# Mutating a nanobody against a PAAR repeat protein

The target is a PAAR repeat-containing protein from *Massilia*.

Target sequence: MRRHHITLGARTTADGVVTSASSAMSIDGARIALEGDEVSCHGCGATGAIVCTGPRTPERHDGRLVALENDLCACNCATPPRLLPIQRVRYQTVAQDAA

Starting nanobody, numbered sequentially along the chain: EVQLVESGGGLVQPGGSLTLSCAASGFSVEDYVIAWYRQAPGKKRELVAGILTTRGTFYMDSVKGRFTISRDNAKNSVYLQMNSLRAEDTAVYYCAAISTYYDGYYYWGQGTLVTVSS

The two are predicted to dock like this:
């Protein structure tokens, strides 16, 4: 299963936008976002933060996990929205043959 | 069952400090993202700060440098140290636990009132 890296400008399932990306690394000119980076959530009108969830290789920048596809946006929505990637070049493969 | 109980709210003068506590039962605080939210009268609830399962912390711009979140796994509690308080920090403060399994449920405490007034 592929989980693409999240960058500045990525969207959420609740029409949110990742508005900070605290890493020094970029993909196609957009910085890679980390856990705790800010999301402007248009679904609930609040500023939220990236919460990392699910299987991953624990890649870190400055002690913070790299945000991945389907990580959560902690905001004011009843269920935290999920992050959607805007790039398909870099990803982690979760090597899992679970039935 | 999952419960969160906030305490430590009160009346404080501008420039003062308070420590809020969030005591958890029914789960281990290290297994959840714990975040503080606040709601001022007539305003939407807003995220303030959080501590991640990996011990990473994040803060909204309005509180960076003034507030510090920490976790004590032995006491199953999370703390919010609030320094250099301002009138605009007046709000009911809630802690929330965010499950990192599947859909990411929120569990909320009852809130504790912080009033910053001369």

Nothing here is measured in a lab: every structure and outcome is a computed prediction.

## Step 1: L52→K/Y106→F

Is L52→K/Y106→F predicted to strengthen or weaken binding relative to the starting design, our first reference?

Result: It is predicted to weaken it greatly, so both mutations are dropped.

In the reference, binder L52 in CDR2 rests against target E35, while binder Y106 in CDR3 lies against target P80 and hydrogen-bonds to the backbone of target C75. Phenylalanine lacks tyrosine's hydroxyl and probably forfeits that bond. The variant cannot be placed reliably, however, and either mutation could be responsible.

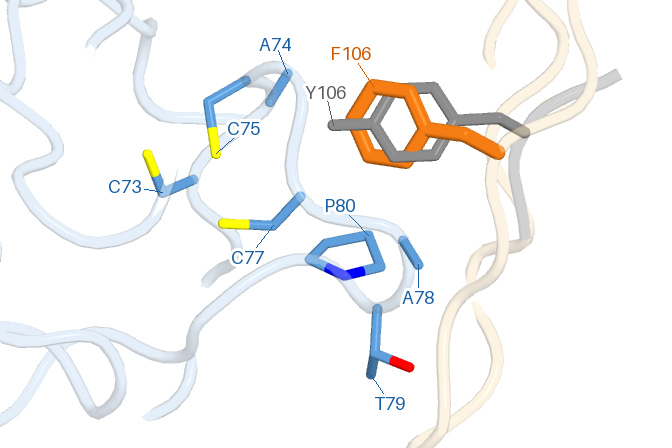
Y106→F near target C75 and P80, with the old side chain gray, the new one orange and target residues blue. These views use one predicted model apiece and draw its polar contacts as dashes; the text goes by what most predictions agree on, which may be fewer bonds.

## Step 2: L52→T

Is the L52→T variant expected to bind worse than the reference?

Result: No, it is predicted to bind better and becomes the reference.

Leucine offers only hydrocarbon to target E35. Threonine keeps the packing and adds a hydrogen bond, suggesting that a small hydroxyl side chain better suits this acidic neighbor.

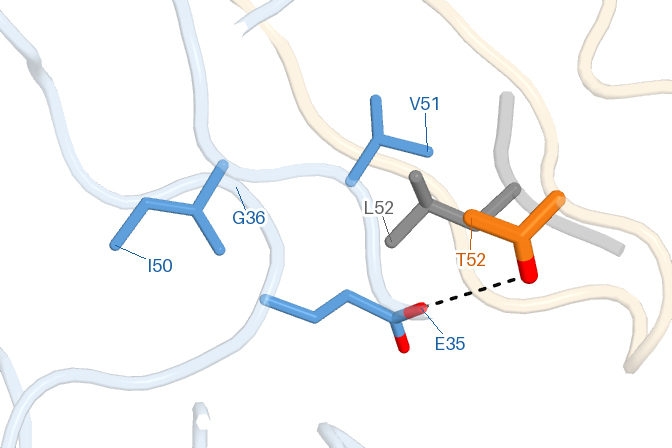
L52→T near target E35 and V51.

## Step 3: D103→L

True or false: D103→L changes predicted binding very little.

Result: True, and the reference stands.

Binder D103 in CDR3 only grazes target T79 and P80, and leucine likewise grazes target T79 and R82. Binder R45 gains packing against target N76, without evident benefit.

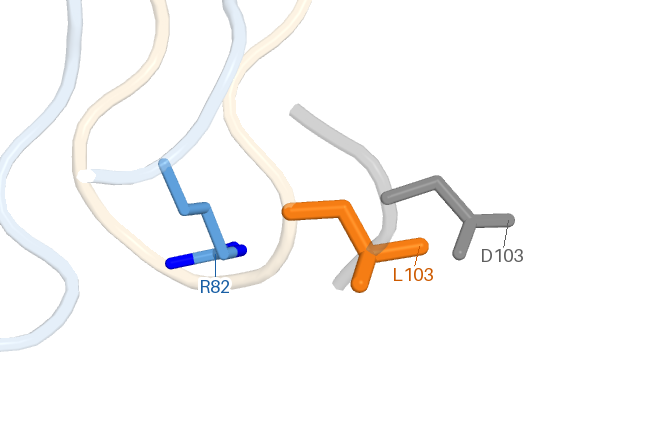
D103→L near target R82, with the old binder overlaid on the new pose.

## Step 4: F58→H

What does F58→H do to predicted binding?

Result: It severely impairs it, so F58 stays.

Binder F58 in CDR2 covers target G36, A49 and V51, a small nonpolar patch. With histidine, no dependable binding arrangement emerges. Its smaller, more polar ring probably matches this surface poorly.

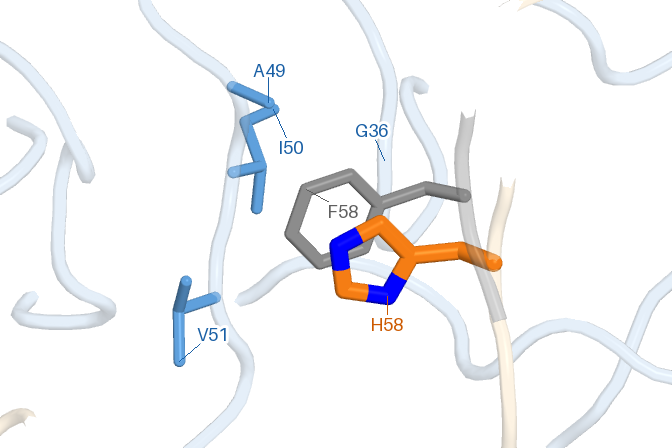
F58→H near target G36, A49 and V51.

## Step 5: F58→Y

Is F58→Y predicted to strengthen or weaken binding?

Result: It is predicted to weaken it sharply and is discarded.

Tyrosine merely adds a hydroxyl to the ring, yet the binder's placement becomes uncertain. The patch around target A49 and V51 may have neither room nor a partner for a polar group, which would also fit the histidine result.

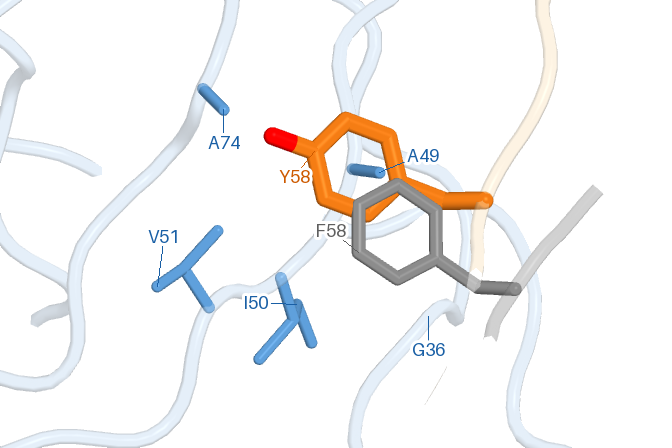
F58→Y near target A49, V51 and A74.

## Step 6: D103→R

Is the D103→R variant expected to bind worse than the reference?

Result: No, the predictions are comparable, and D103 stays.

Arginine brushes target T79 and P80, just as aspartate does. Acidic, nonpolar and basic side chains all fare alike, suggesting that this position contributes little.

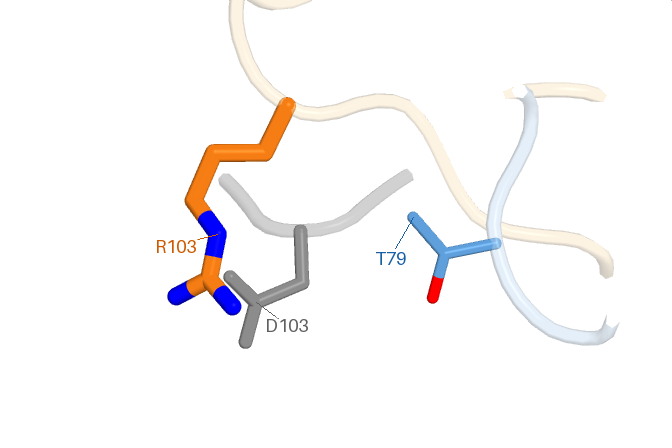
D103→R near target T79.

## Step 7: F58→G/Y102→W/G104→I/Y105→F

True or false: F58→G/Y102→W/G104→I/Y105→F hardly changes predicted binding.

Result: False; it deteriorates greatly, and the set is dropped.

Glycine removes the ring covering target A49 and V51. In the reference's CDR3, Y102 has no consistent partner, while G104 and Y105 skim the area around target P80. Losing F58 is a plausible cause, but with four mutations and no trustworthy complex, it cannot be singled out.

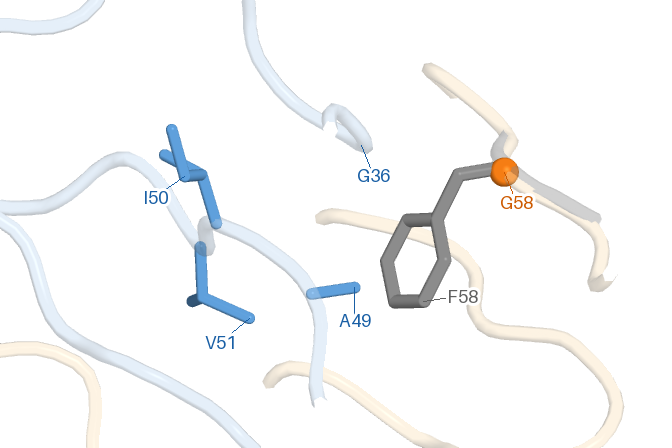
F58→G near target G36, A49 and V51, with the variant overlaid on the earlier pose.

## Step 8: G56→T

What does G56→T do to predicted binding?

Result: It enhances it, and this variant becomes the reference.

Binder G56 in CDR2 scarcely reaches target E35. Threonine hydrogen-bonds to it and packs against both it and target R64. Binder T54 also gains a hydrogen bond to target E35, and binder T100 a backbone hydrogen bond to target T53. A carboxylate can accept several hydrogen bonds, so surrounding it with threonines plausibly explains the gain.

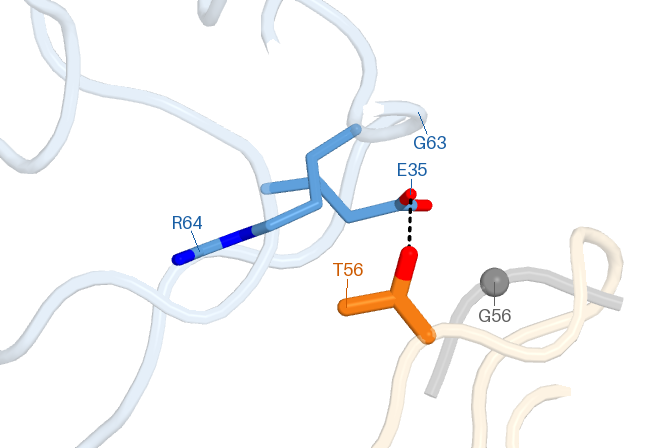
G56→T near target E35 and R64.

## Step 9: F58→H/T100→Q/Y101→W/Y106→Q

Is F58→H/T100→Q/Y101→W/Y106→Q predicted to strengthen or weaken binding?

Result: It is predicted to weaken it severely, so the reference stands.

Beforehand, binder T100 and Y101 lie by target T53, and binder Y106 bonds to target C75 while resting along target A78 to P80. The variant's contacts cannot be established. F58→H is already damaging alone, so we learn little about its companions.

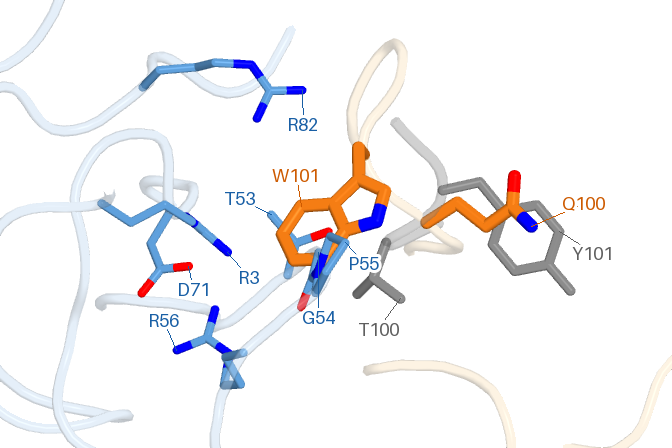
T100→Q/Y101→W near target R3, T53 and R82, with the variant overlaid on the earlier pose.

## Step 10: G104→F

Is the G104→F variant expected to bind worse than the reference?

Result: Yes, it is predicted to be far worse and is discarded.

Phenylalanine packs against target L72 and P80, which glycine only brushes. Elsewhere, hydrogen bonds vanish between binder R45 and target N76, and between the binder's Y102 backbone and target R82. The bulky ring may displace CDR3, costing more than its packing earns.

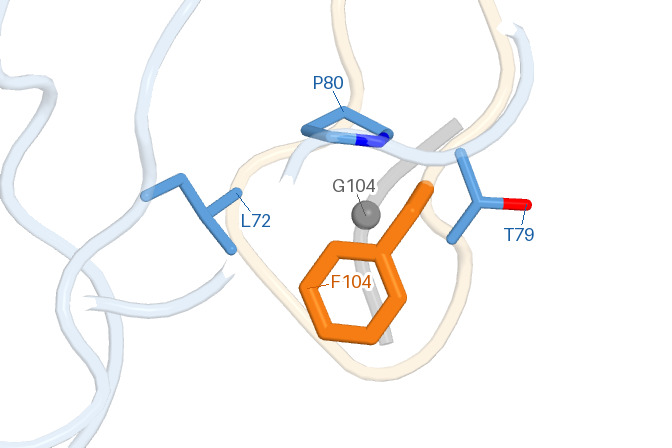
G104→F near target L72 and P80.

## Step 11: T52→R/T54→K/G104→V/Y106→L

True or false: T52→R/T54→K/G104→V/Y106→L leaves predicted binding nearly unchanged.

Result: False; it falls steeply, and none is kept.

This set removes two hydroxyls bonded to target E35, replaces the tyrosine bonded to target C75 and adds bulk near target P80. Positive charges beside a glutamate sound attractive, but these long side chains may not fit. No reliable complex emerges, so the cause remains open.

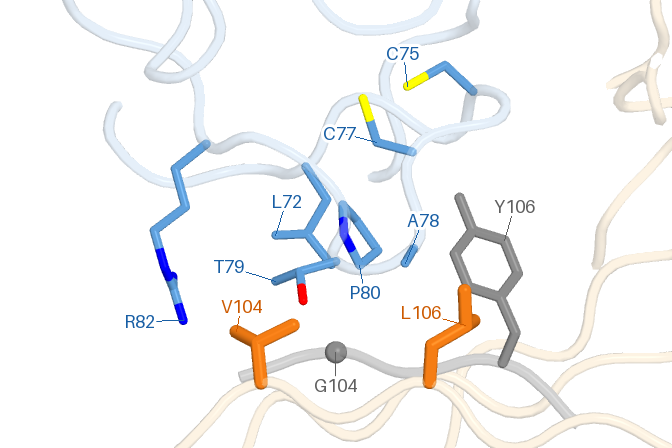
G104→V/Y106→L near target L72, C75 and P80.

## Step 12: T100→N

What does T100→N do to predicted binding?

Result: It leaves it about the same, and T100 stays.

Threonine's packing and backbone hydrogen bond with target T53 give way to faint contacts with target T53, G54 and L72. Meanwhile, binder Y102 settles against target M1 and N70, perhaps offsetting the loss.

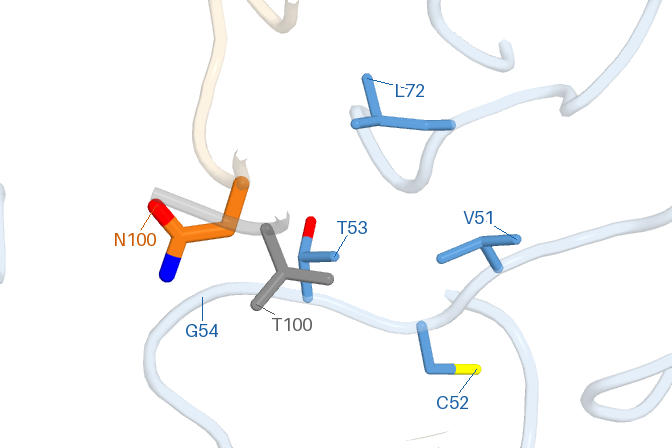
T100→N near target T53, G54 and L72.

## Step 13: F58→Y/I98→T/S99→R/Y106→H

Is F58→Y/I98→T/S99→R/Y106→H predicted to strengthen or weaken binding?

Result: It is predicted to weaken it greatly, and the set is dropped.

Binder I98 and S99 touch the target only lightly, whereas binder F58 sits on target G36 and A49 and binder Y106 bonds to target C75. The variant finds no convincing placement. F58→Y could suffice to explain this, given step 5.

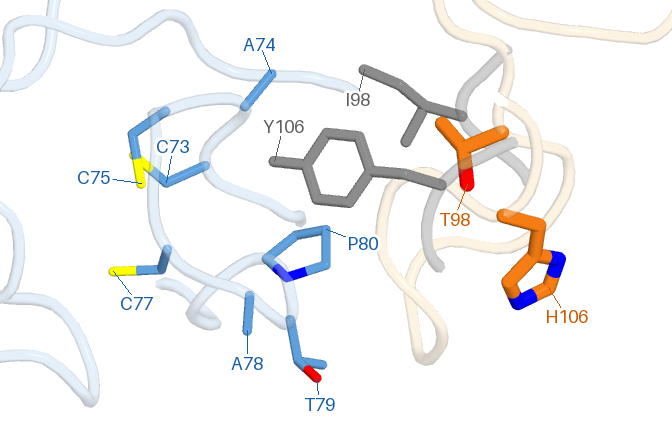
I98→T/Y106→H near target A74, C75 and P80, with the variant overlaid on the earlier pose.

## Step 14: I98→L/G104→P

Is the I98→L/G104→P variant expected to bind worse than the reference?

Result: No, it is predicted to bind better, and both mutations join the reference.

Glancing contacts become nonpolar packing: binder L98 meets target V51 and P80, and binder P104 meets target L72 and P80. Binder T100 also gains packing with target L72, although binder Y102 loses its backbone bond to target R82 and binder Y106 its packing with target A78. Compact proline may fit where phenylalanine does not, and may stiffen the loop, but neither mutation is tested alone.

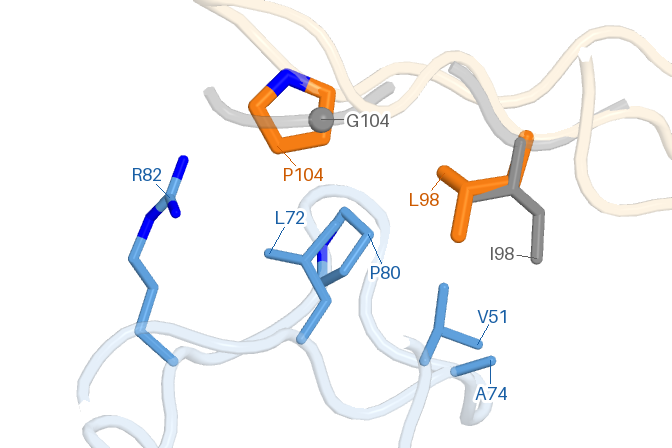
I98→L/G104→P near target V51, L72 and P80.

## Step 15: V29→F/I34→M/S99→R/Y105→G

True or false: V29→F/I34→M/S99→R/Y105→G changes predicted binding very little.

Result: False; it improves, and all four are carried forward.

None of the old residues contacts the target consistently, nor do the new F29 and M34 in CDR1. Binder R99 just grazes target L72, and binder G105 target P80.

Elsewhere, binder F58 gains packing against target V51 and A74. Hydrogen bonding to target N76 passes from binder R45 to the backbone of binder L47, which leaves target G48. The binder may be reseating itself, but the contacts do not reveal which mutation helps.

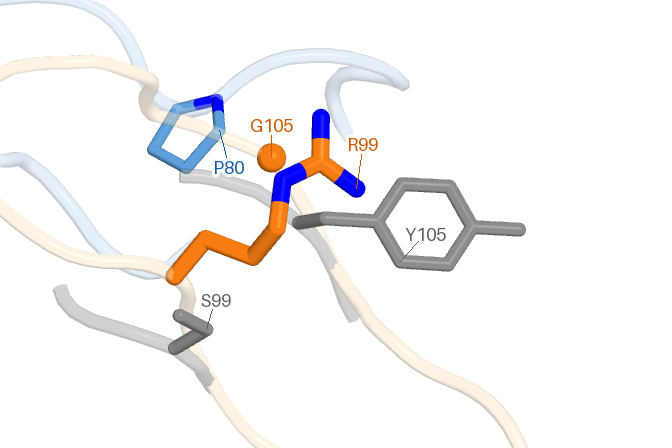
S99→R/Y105→G with target P80.

## Step 16: Y101→N/Y102→T

What does Y101→N/Y102→T do to predicted binding?

Result: It makes little difference, and both tyrosines stay.

Binder Y101 now spreads over a surface including target R3, T53, P55 and N70, while binder Y102 rests on target D97. Asparagine instead hydrogen-bonds to the backbone of target T53 and N70 and packs against target T53 and L72; threonine finds no lasting partner. Polar bonds may compensate for the lost aromatic surface.

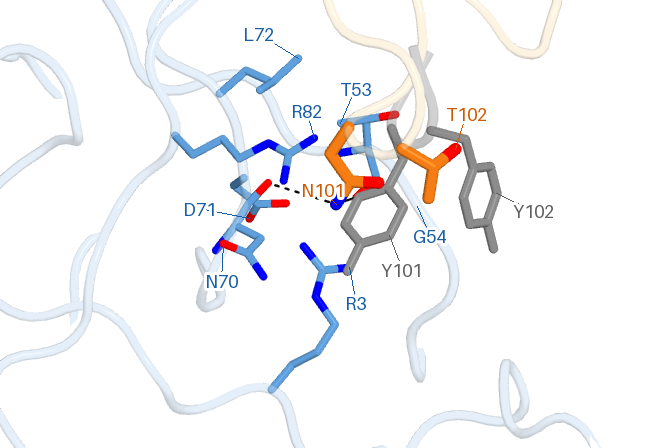
Y101→N/Y102→T near target T53, N70 and L72.

## Step 17: T52→H

Is T52→H predicted to strengthen or weaken binding?

Result: It is predicted to weaken it sharply, so T52 stays.

Histidine packs against target E35 and V51 and bonds to the backbone of target I50, while binder T54 and Y102 also gain contacts. However, this position's hydrogen bond to target E35 disappears. As the comparison with leucine also suggests, a small donor aimed at the glutamate seems more valuable than a larger side chain.

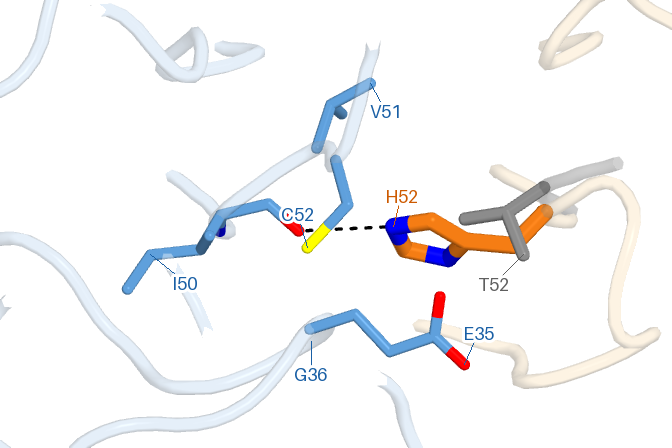
T52→H near target E35, I50 and V51.

## What the predictions favor

The best design comes from step 15 and is predicted to bind far better than the start. It carries V29→F/I34→M/L52→T/G56→T/I98→L/S99→R/G104→P/Y105→G.

Final sequence: EVQLVESGGGLVQPGGSLTLSCAASGFSFEDYVMAWYRQAPGKKRELVAGITTTRTTFYMDSVKGRFTISRDNAKNSVYLQMNSLRAEDTAVYYCAALRTYYDPGYYWGQGTLVTVSS

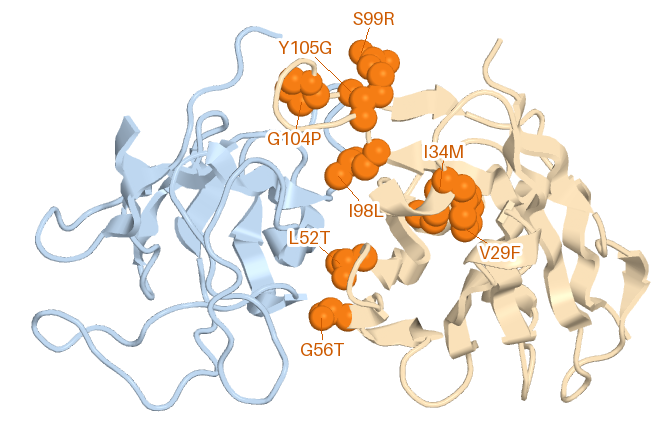
The whole final complex, with the target pale blue, the binder pale orange and side chains that differ from the start as orange spheres.

In CDR2, the predictions favor small hydroxyl side chains at 52, 54 and 56 around target E35, and phenylalanine at 58 against target A49, V51 and A74.

In CDR3, they favor the nonpolar pair L98 and P104 against target L72 and P80. Binder Y106 and framework Y37 both hydrogen-bond to the backbone of target C75. Every variant replacing Y106 fares badly, though always alongside other mutations. Binder positions 100 to 103 are more forgiving.

The predictions argue against polar rings at binder position 58, histidine at 52 and a bulky aromatic at 104. At those last two positions, new contacts accompany much weaker predicted binding, so check which hydrogen bonds a mutation sacrifices.